# Fitting a minibinder to a helical face of a Nif11 family protein

How can a small protein cover an oily surface bordered by charges? That is the problem at this site on a Nif11 family protein from a Desulfobacteraceae bacterium. Its helices present nonpolar side chains alongside arginines, lysines and acids, so a binder must match the shape of the surface without stranding polar groups away from water.

Target sequence: MQQKINRKKSMVDFIVAAVEDRSLGVEFARNLKSQTKAKEILAYLHGLGYVGITIENCEQILGIVNKYGKAGEDPLQ

Starting 70-residue minibinder: SNRDERIKYIVSKAKDYAKELKSAEGEEREEIRIFLAILLEMAEIFSDDLDDELWEEIEEIREEVEEEED

Folding the sequences together gives this model.
């Protein structure tokens, strides 16, 4: 069973690939540090072939990055 | 069931990244920390009915990471 053209690769497919290939996962995290918009994340992941990933998935990722990393803002608040 | 196995696999790998974080430094440490946060949050999002054992495993990893930030 090797026909996977019928199934779009989604977010979970990317996360599995990224944990299996450490350089992919780390490179993804590195790219997220420089990206500030969900559309940029979407374009990156679609460019890798994960066309089932939605803008909502990317908004979730961006939220995680902002929660655990500083987006260049002072943490005064 | 394939979904459940994939989520368990993701959490298992997150444990490995948490161990690597202990010896990582500089930008590599930050990259691992961010990716680890993504893995854990996505595991929760992907799982509609998060089983108690998996939930505890995720929380243990989070507590381990928080201790490292001290």
């Amino acid at each position: 069973m090797q026909q996977k053209i019928n199934r779009k690769k989604s977010m979970v497919d990317f996360i599995v690939a990224a944990v299996e290939d450490r350089s992919l996962g780390v490179e993804f995290a590195r790219n997220l540090k420089s990206q500030t918009k969900a559309k940029e994340i979407l374009a990156y992941l679609h460019g890798l072939g994960y066309v089932g990933i939605t803008i909502e998935n990317c908004e979730q990722i961006l939220g995680i990055v902002n929660k655990y990393g500083k987006a260049g803002e002072d943490p005064l608040q | 069931s394939n979904r459940d196995e994939r989520i368990k696999y993701i959490v298992s790998k997150a444990k490995d990244y948490a161990k690597e974080l202990k010896s990582a430094e500089g930008e590599e440490r930050e990259e691992i920390r961010i990716f680890l946060a993504i893995l854990l949050e996505m595991a929760e999002i992907f799982s509609d009915d998060l089983d108690d054992e998996l939930w505890e495993e995720i929380e243990e990893i989070r507590e381990e990471v928080e201790e490292e930030e001290d």

Every complex described here is a model, and every binding outcome is a prediction drawn from those models. The starting binder meets the target with its first two helices. Each replacement is made in the binder, and each mutant is built from and compared with the best design so far.

## 1. What does Y9D/E31L do?

The calculation sees little difference, and the starting design stays. In the binder's second helix, L31 gives up glutamate's salt bridge to target R30 but adds contact with A29 and K33. In the first helix, D9 loses tyrosine's contact with target V16 and V19 and puts a negative charge near target E20. Gains and losses may cancel.

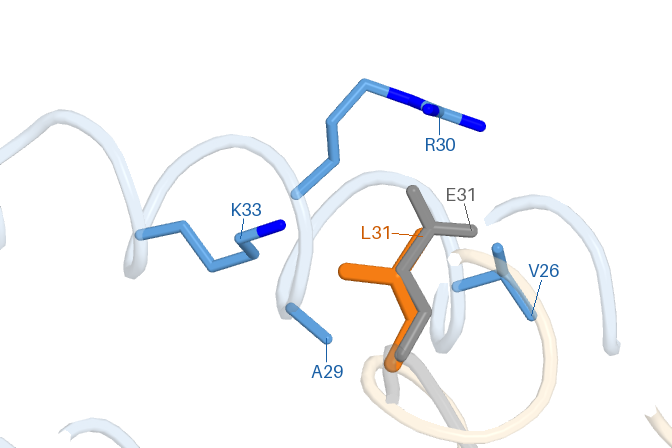
E31L beside target V26, A29, R30 and K33, with the old side chain gray, the new one orange and target residues blue. The close-ups each come from a single predicted structure, whose polar contacts are dashed; only those that persist from model to model count as bonds in the text.

## 2. How does E31L/E41L compare?

It also scores level with the start and is set aside. L31 behaves as before. Farther along the second helix, L41 rests against target Q60 and I64, losing glutamate's salt bridge to K67 and hydrogen bond to Y68. Trading these charges for hydrocarbon brings no net advantage.

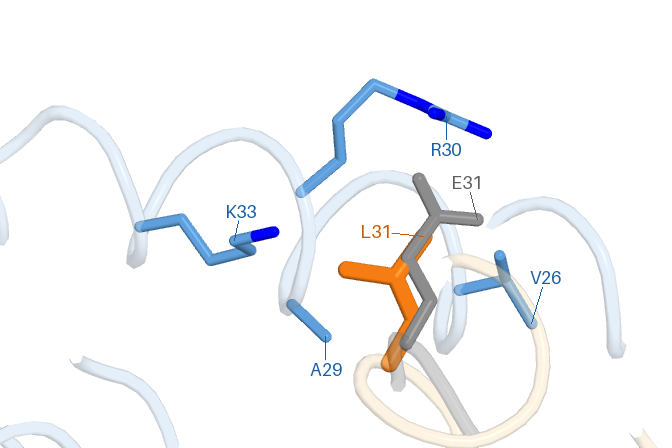
E31L with target V26, A29, R30 and K33.

## 3. What follows from I34V/F35L?

Predicted affinity falls, so the start is retained. Both second-helix side chains shrink. V34 no longer reaches target Y68, and L35 keeps only G25 from the patch of target A18, V19, G25 and F28 that phenylalanine covers. Lost nonpolar coverage is the likely cost.

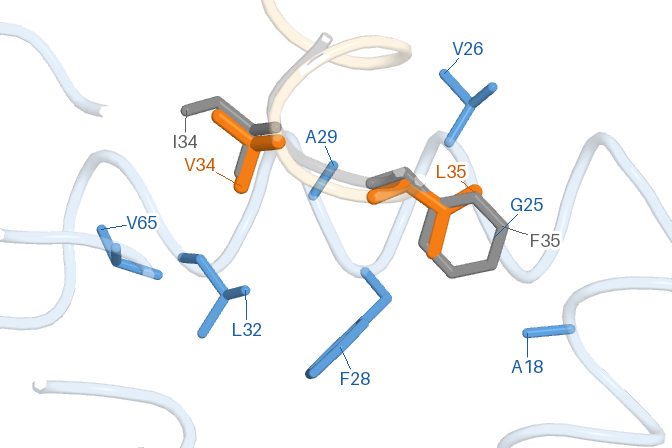
I34V and F35L near target A18, G25, F28, L32 and V65.

## 4. Where does Y9F/E28Q/F35W/F46I land?

It ranks alongside the start, which stays. F9 preserves tyrosine's contacts, while Q28 loses the salt bridge to target R22. W35 still covers target A18, G25 and F28, exchanging V19 for I15. At the far end of the second helix, I46 keeps target V12 but loses M11 and I15. The combination is tolerated, though individual effects could offset one another.

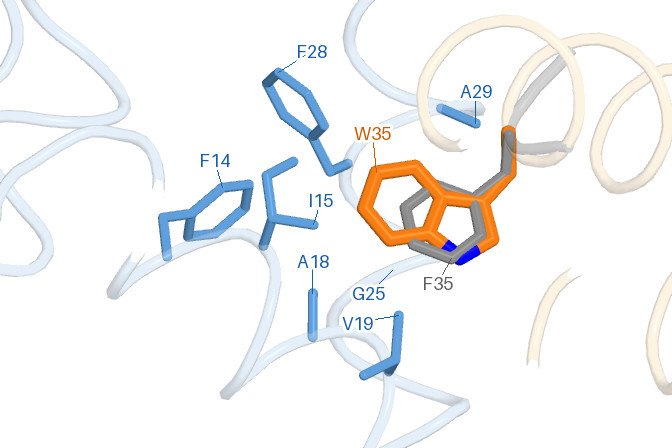
F35W among target I15, A18, V19, G25 and F28.

## 5. What comes of E31D/I34F/S47F?

This mutant is predicted to strengthen binding and becomes the best design so far. D31 keeps the salt bridge to target R30 and adds one to K33. F34 spreads across target A29, K33 and Y68, where isoleucine reaches only Y68. In the binder's loop, F47 meets target V12, whereas serine has no lasting partner. Charge pairing and broader coverage are both plausible contributors.

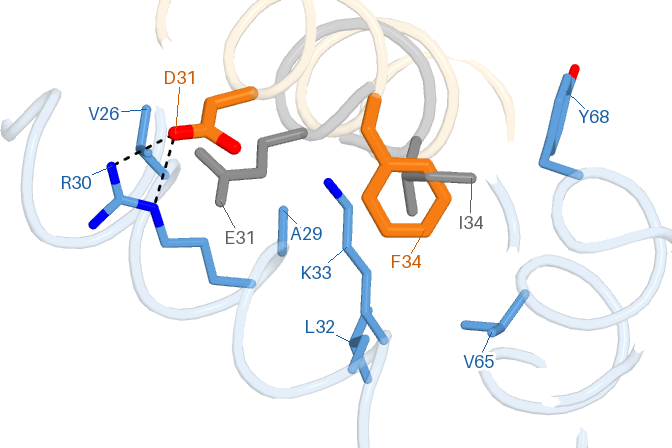
E31D and I34F with target V26, A29, R30, K33 and Y68.

## 6. How does I10A/F34Q/L39F/E41K fare?

It scores below mutant 5 and is dropped. In the first helix, A10 loses target I15 and V19. Q34 hydrogen-bonds to target K33 but leaves A29 and Y68, and K41 cannot form glutamate's salt bridge to K67. F39 adds contact with target I15, apparently too little to compensate, though no single cause can be identified.

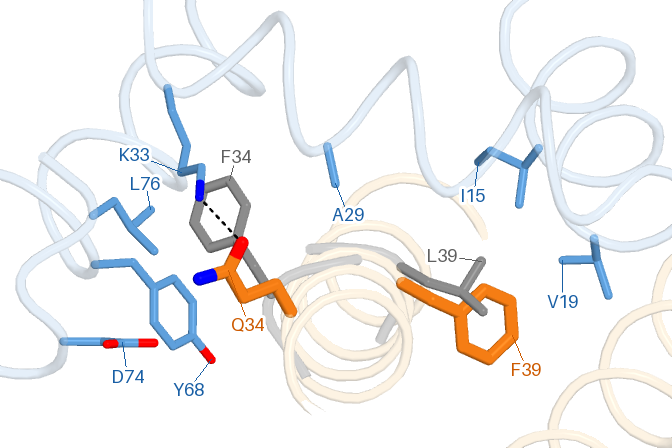
F34Q and L39F with target I15, V19, A29, K33 and Y68.

## 7. What is the effect of R6L/A37S/M42H?

Predicted affinity falls sharply, and mutant 5 stands. The binder's M42 lies in the second helix against target M11, I15, F28 and I61; H42 keeps only I61 of these and picks up I64. A rigid, polar ring probably suits this oily hollow less than flexible methionine does. However, L6 also loses the first helix's salt bridge to target D13, which may share the blame. S37 remains against target Y68.

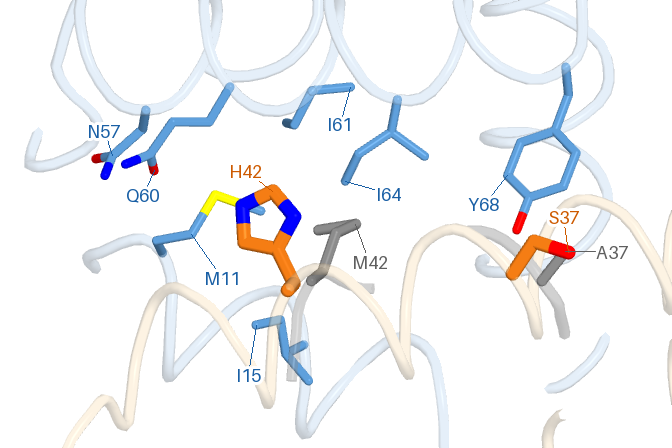
M42H and A37S with target M11, I15, I61, I64 and Y68.

## 8. What happens with I38Y/F46H?

The calculation disfavors the pair, leaving mutant 5 in place. In the middle of the second helix, Y38 leaves isoleucine's partners, target L32, I64 and V65, for F14, I15, F28 and I61, bringing a hydroxyl into nonpolar surroundings. By now F46 spans target M11, I15, N57, Q60 and I61, while H46 reaches just M11 and V12. Either change could spoil the fit.

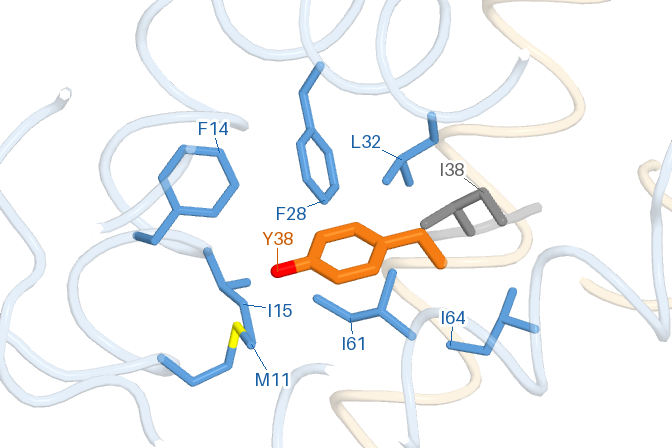
I38Y among target F14, I15, F28, L32, I61 and I64.

## 9. Does E20L/F34H change the prediction?

Hardly, and mutant 5 remains the best design so far. In the first helix, L20 loses the salt bridge to target R22. H34 stays against target A29 and K33, losing Y68 but hydrogen-bonding to the A29 backbone. A polar ring seems acceptable in this position beside a lysine.

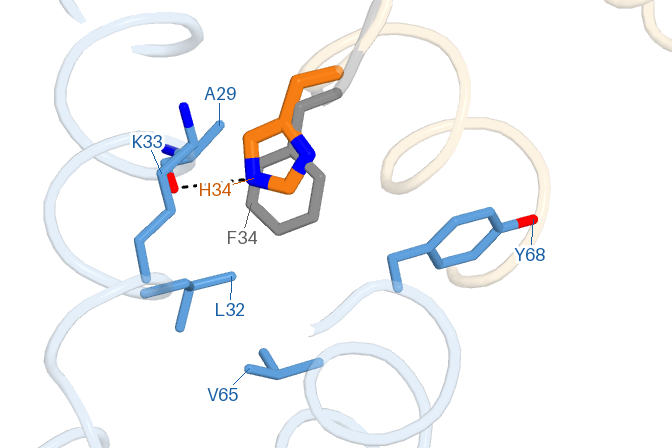
F34H beside target A29, K33 and Y68.

## 10. How does F35H/F46G rank?

It ranks worse than mutant 5 and is not kept. H35 gains a hydrogen bond to the backbone of target A18 but loses V19 and A29. G46 has no side chain to cover the target surface around I15 and I61, and glycine also tends to loosen helices. Those losses plausibly outweigh the new bond.

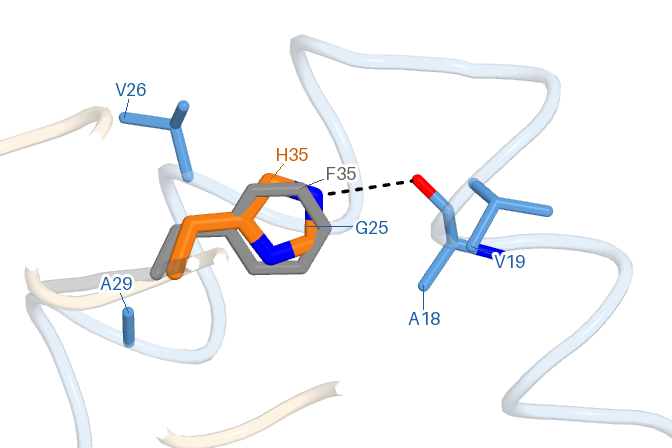
F35H with target A18, V19, G25, V26 and A29.

## 11. What does I32L/A37L bring?

Predicted affinity rises, and both second-helix replacements are carried forward. L37 meets target Y68, as alanine does, and the binder's L32 only grazes target R22, as isoleucine does. In the third helix, binder E66 gains a hydrogen bond to Y68. Leucine may cover the tyrosine ring more fully, but the contacts explain little of the gain.

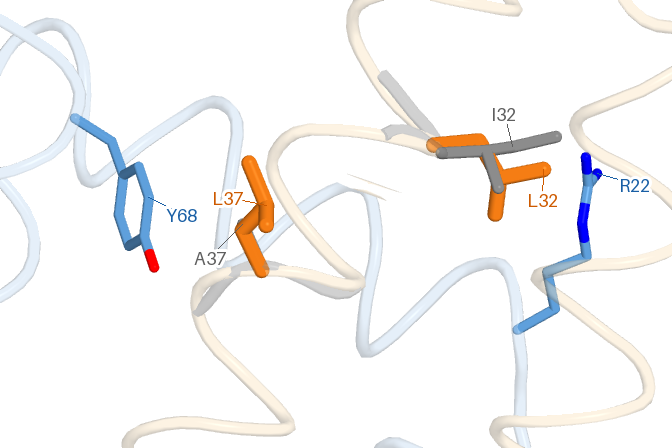
I32L and A37L with target R22 and Y68.

## 12. Does R6K/E66T matter?

It scores even with mutant 11, which is retained. K6 preserves arginine's salt bridge to target D13 and contact with V16, though not V12. T66 loses the hydrogen bond to target Y68. Either positive side chain appears to serve at position 6, and the bond from E66 looks dispensable.

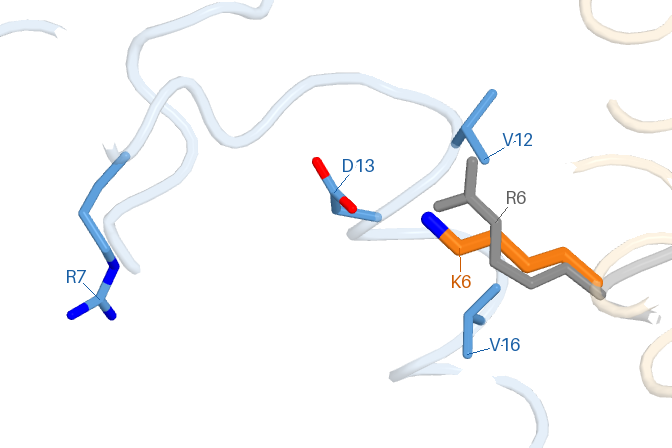
R6K near target R7, V12, D13 and V16.

## 13. What results from I10W/F35Y?

This pair is predicted to weaken binding, so mutant 11 stays. W10 and Y35 form hydrogen bonds to the target backbone, at I15 and A18 respectively. Yet position 10 loses target V16, binder Y9 and L39 lose V19, and F46 loses I61. Bulky tryptophan may disturb its neighbors, although the two effects cannot be separated.

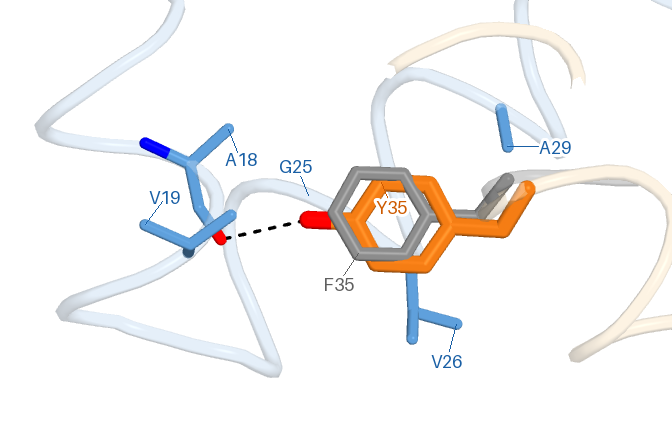
F35Y with target A18, V19, G25, V26 and A29.

## 14. And what of A18V/E20D/E30K/F35Y?

This mutant scores above mutant 11, and all four replacements are adopted. Y35 keeps phenylalanine's contacts with target A18, G25, V26 and A29 while hydrogen-bonding to the A18 and V19 backbone. D20 preserves the salt bridge to target R22. Binder V18 and K30 have no persistent target partner, though K30 removes an acid that only brushes target K33. Tyrosine's combination of ring and hydroxyl may help, but mutant 13 shows that it does not guarantee a gain.

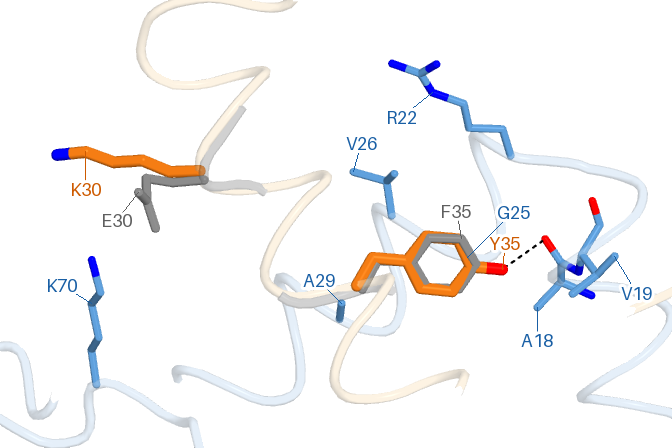
F35Y and E30K with target A18, V19, R22, G25, V26 and A29.

## 15. How is L32I/Y35D judged?

It is disfavored by the calculation, and mutant 14 holds. Binder I32 touches target R22 just as leucine now does. D35, however, loses tyrosine's backbone hydrogen bonds and keeps contact only with target G25. A short, charged side chain on this largely nonpolar patch is the likelier cause.

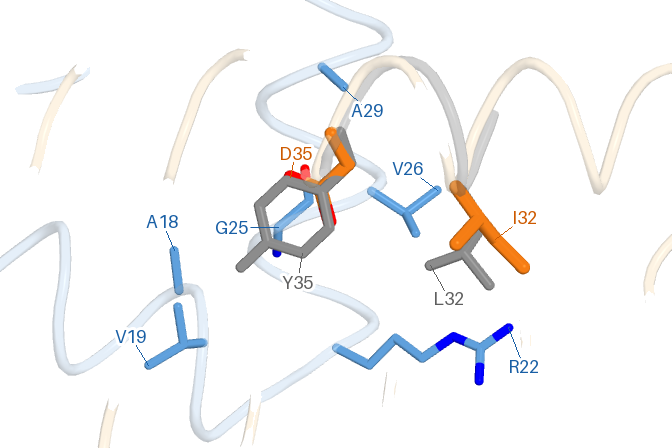
Y35D and L32I with target A18, V19, R22, G25, V26 and A29.

## 16. Where does L39Y/F46N/E66L stand?

It ranks worse than mutant 14 and is discarded. Y39 leaves target V19 for F14, A18 and G25, hydrogen-bonding to the G25 backbone, while binder Y35 loses its bond to V19. N46 keeps target M11 and I15 but not N57, Q60 or I61. L66, like glutamate here, only skims target Y68. Crowding at 39 and thinner coverage at 46 are both possible explanations.

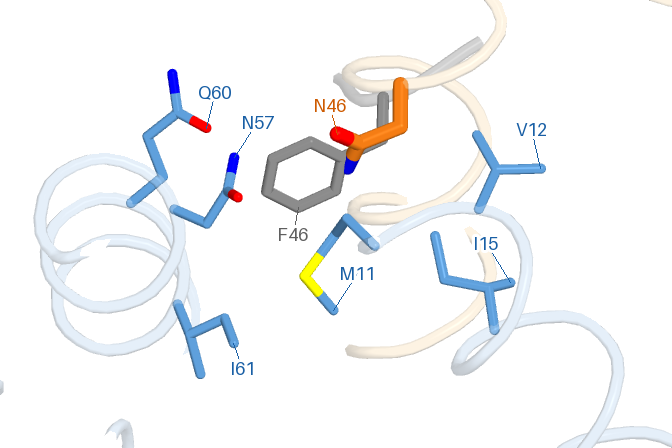
F46N with target M11, I15, N57, Q60 and I61.

## 17. What difference does F34Y/E41S make?

Predicted affinity is essentially unchanged, so mutant 14 continues. Y34 reproduces phenylalanine's contacts with target A29, K33 and Y68. S41 keeps target I64 but loses the bonds to K67 and Y68, while binder R62 and E66 gain hydrogen bonds to Y68. As in mutant 2, glutamate at 41 seems replaceable.

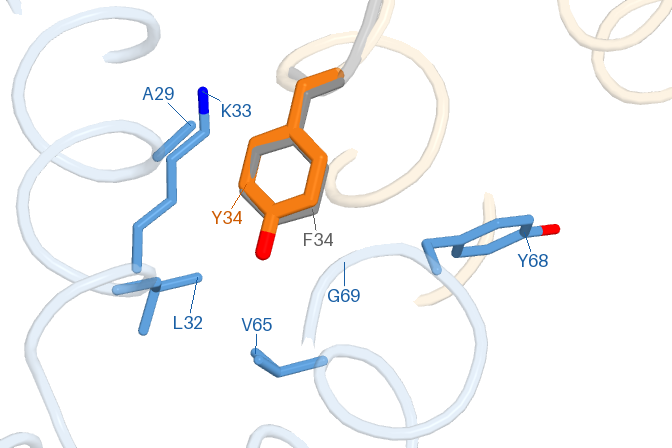
F34Y beside target A29, K33 and Y68.

## 18. How does L39I/R62L perform?

It is favored by the calculation and becomes the best design so far. I39 contacts target I15 instead of V19, while neighboring binder M42 adds target F14 and I64, and Y35 adds R22. In the third helix, L62 is as marginal to target Y68 as arginine is. Isoleucine may let the second helix settle more snugly, but several first-helix contacts disappear, and neither replacement is tested alone.

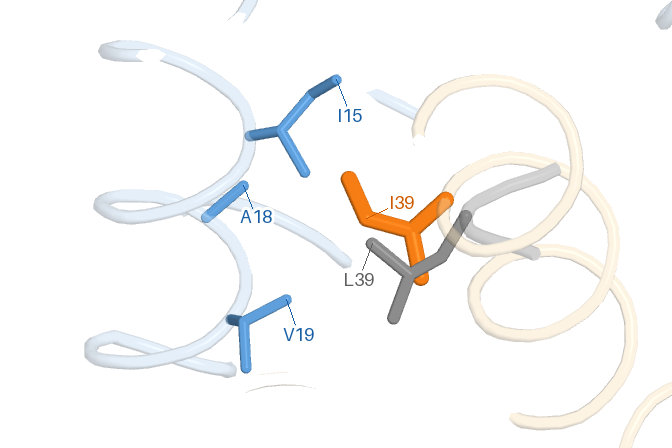
L39I near target I15, A18 and V19.

## 19. What does L32A/F34W/Y35W/I38A yield?

It scores below mutant 18 and is not adopted. W34 reaches widely, adding target L32, V65 and Y68 and a hydrogen bond to the A29 backbone. But binder A38 nearly vacates the patch of target L32, I64 and V65, binder A32 leaves R22, and W35 lacks tyrosine's bond to the A18 backbone. Extra bulk at 34 apparently cannot make up for these losses.

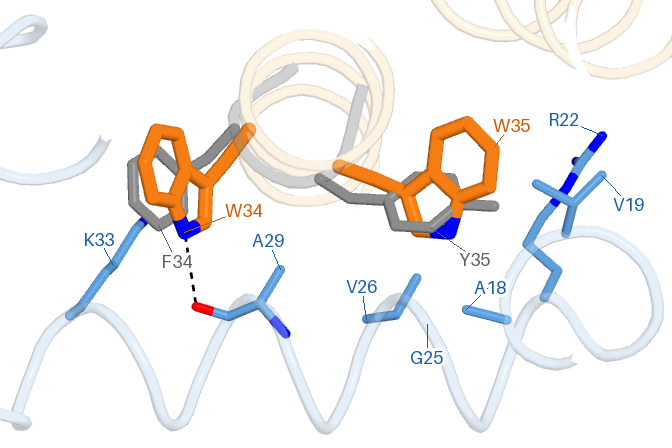
F34W and Y35W with target A18, V19, R22, G25, V26, A29 and K33.

## Which design comes out on top?

Mutant 18 is the overall best. It scores far above the start, with a confidently modeled interface, and carries A18V/E20D/E30K/E31D/I32L/I34F/F35Y/A37L/L39I/S47F/R62L.

Final sequence: SNRDERIKYIVSKAKDYVKDLKSAEGEERKDLRFYLLIILEMAEIFFDDLDDELWEEIEEILEEVEEEED

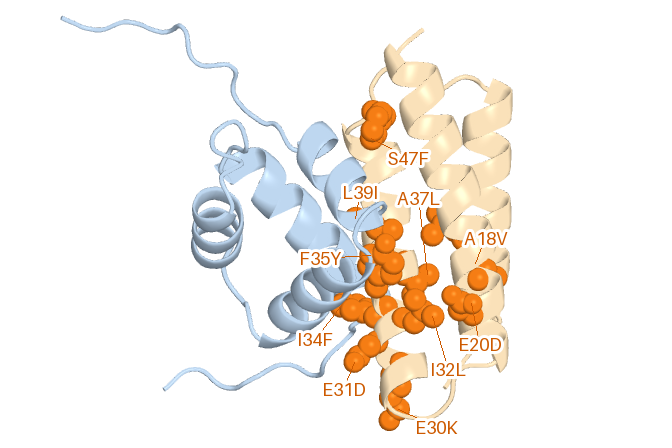
The final complex, with the target pale blue, the binder pale orange and side chains that differ from the start as orange spheres.

## What does this target want from a binder?

The predictions favor a nonpolar stripe along the binder's second helix. I38 covers target L32, I64 and V65; M42 fills the hollow around M11, F14, I15, F28 and I61; and F46 extends toward N57 and Q60, with F47 against V12 and I15. Medium aliphatic side chains suit positions 10, 37 and 39. Position 35 appears to want a large ring over target G25 and V26, and the best design uses tyrosine, which also bonds to the A18 backbone. Position 34 accepts phenylalanine, tyrosine or histidine against target A29 and K33.

Around that stripe, the favored design pairs charges: binder R6 with target D13, D20 with R22, D31 with R30 and K33, and E41 with K67. Several of these pairs can be lost with little predicted cost.

The calculations discourage small or charged residues at 35, histidine at 42, polar residues or glycine at 46, aromatic rings at 39, and much smaller or larger side chains at 10 and 38. Because replacements always come in groups, these preferences are inferences, but they suggest that an extra hydrogen bond seldom repays lost nonpolar fit.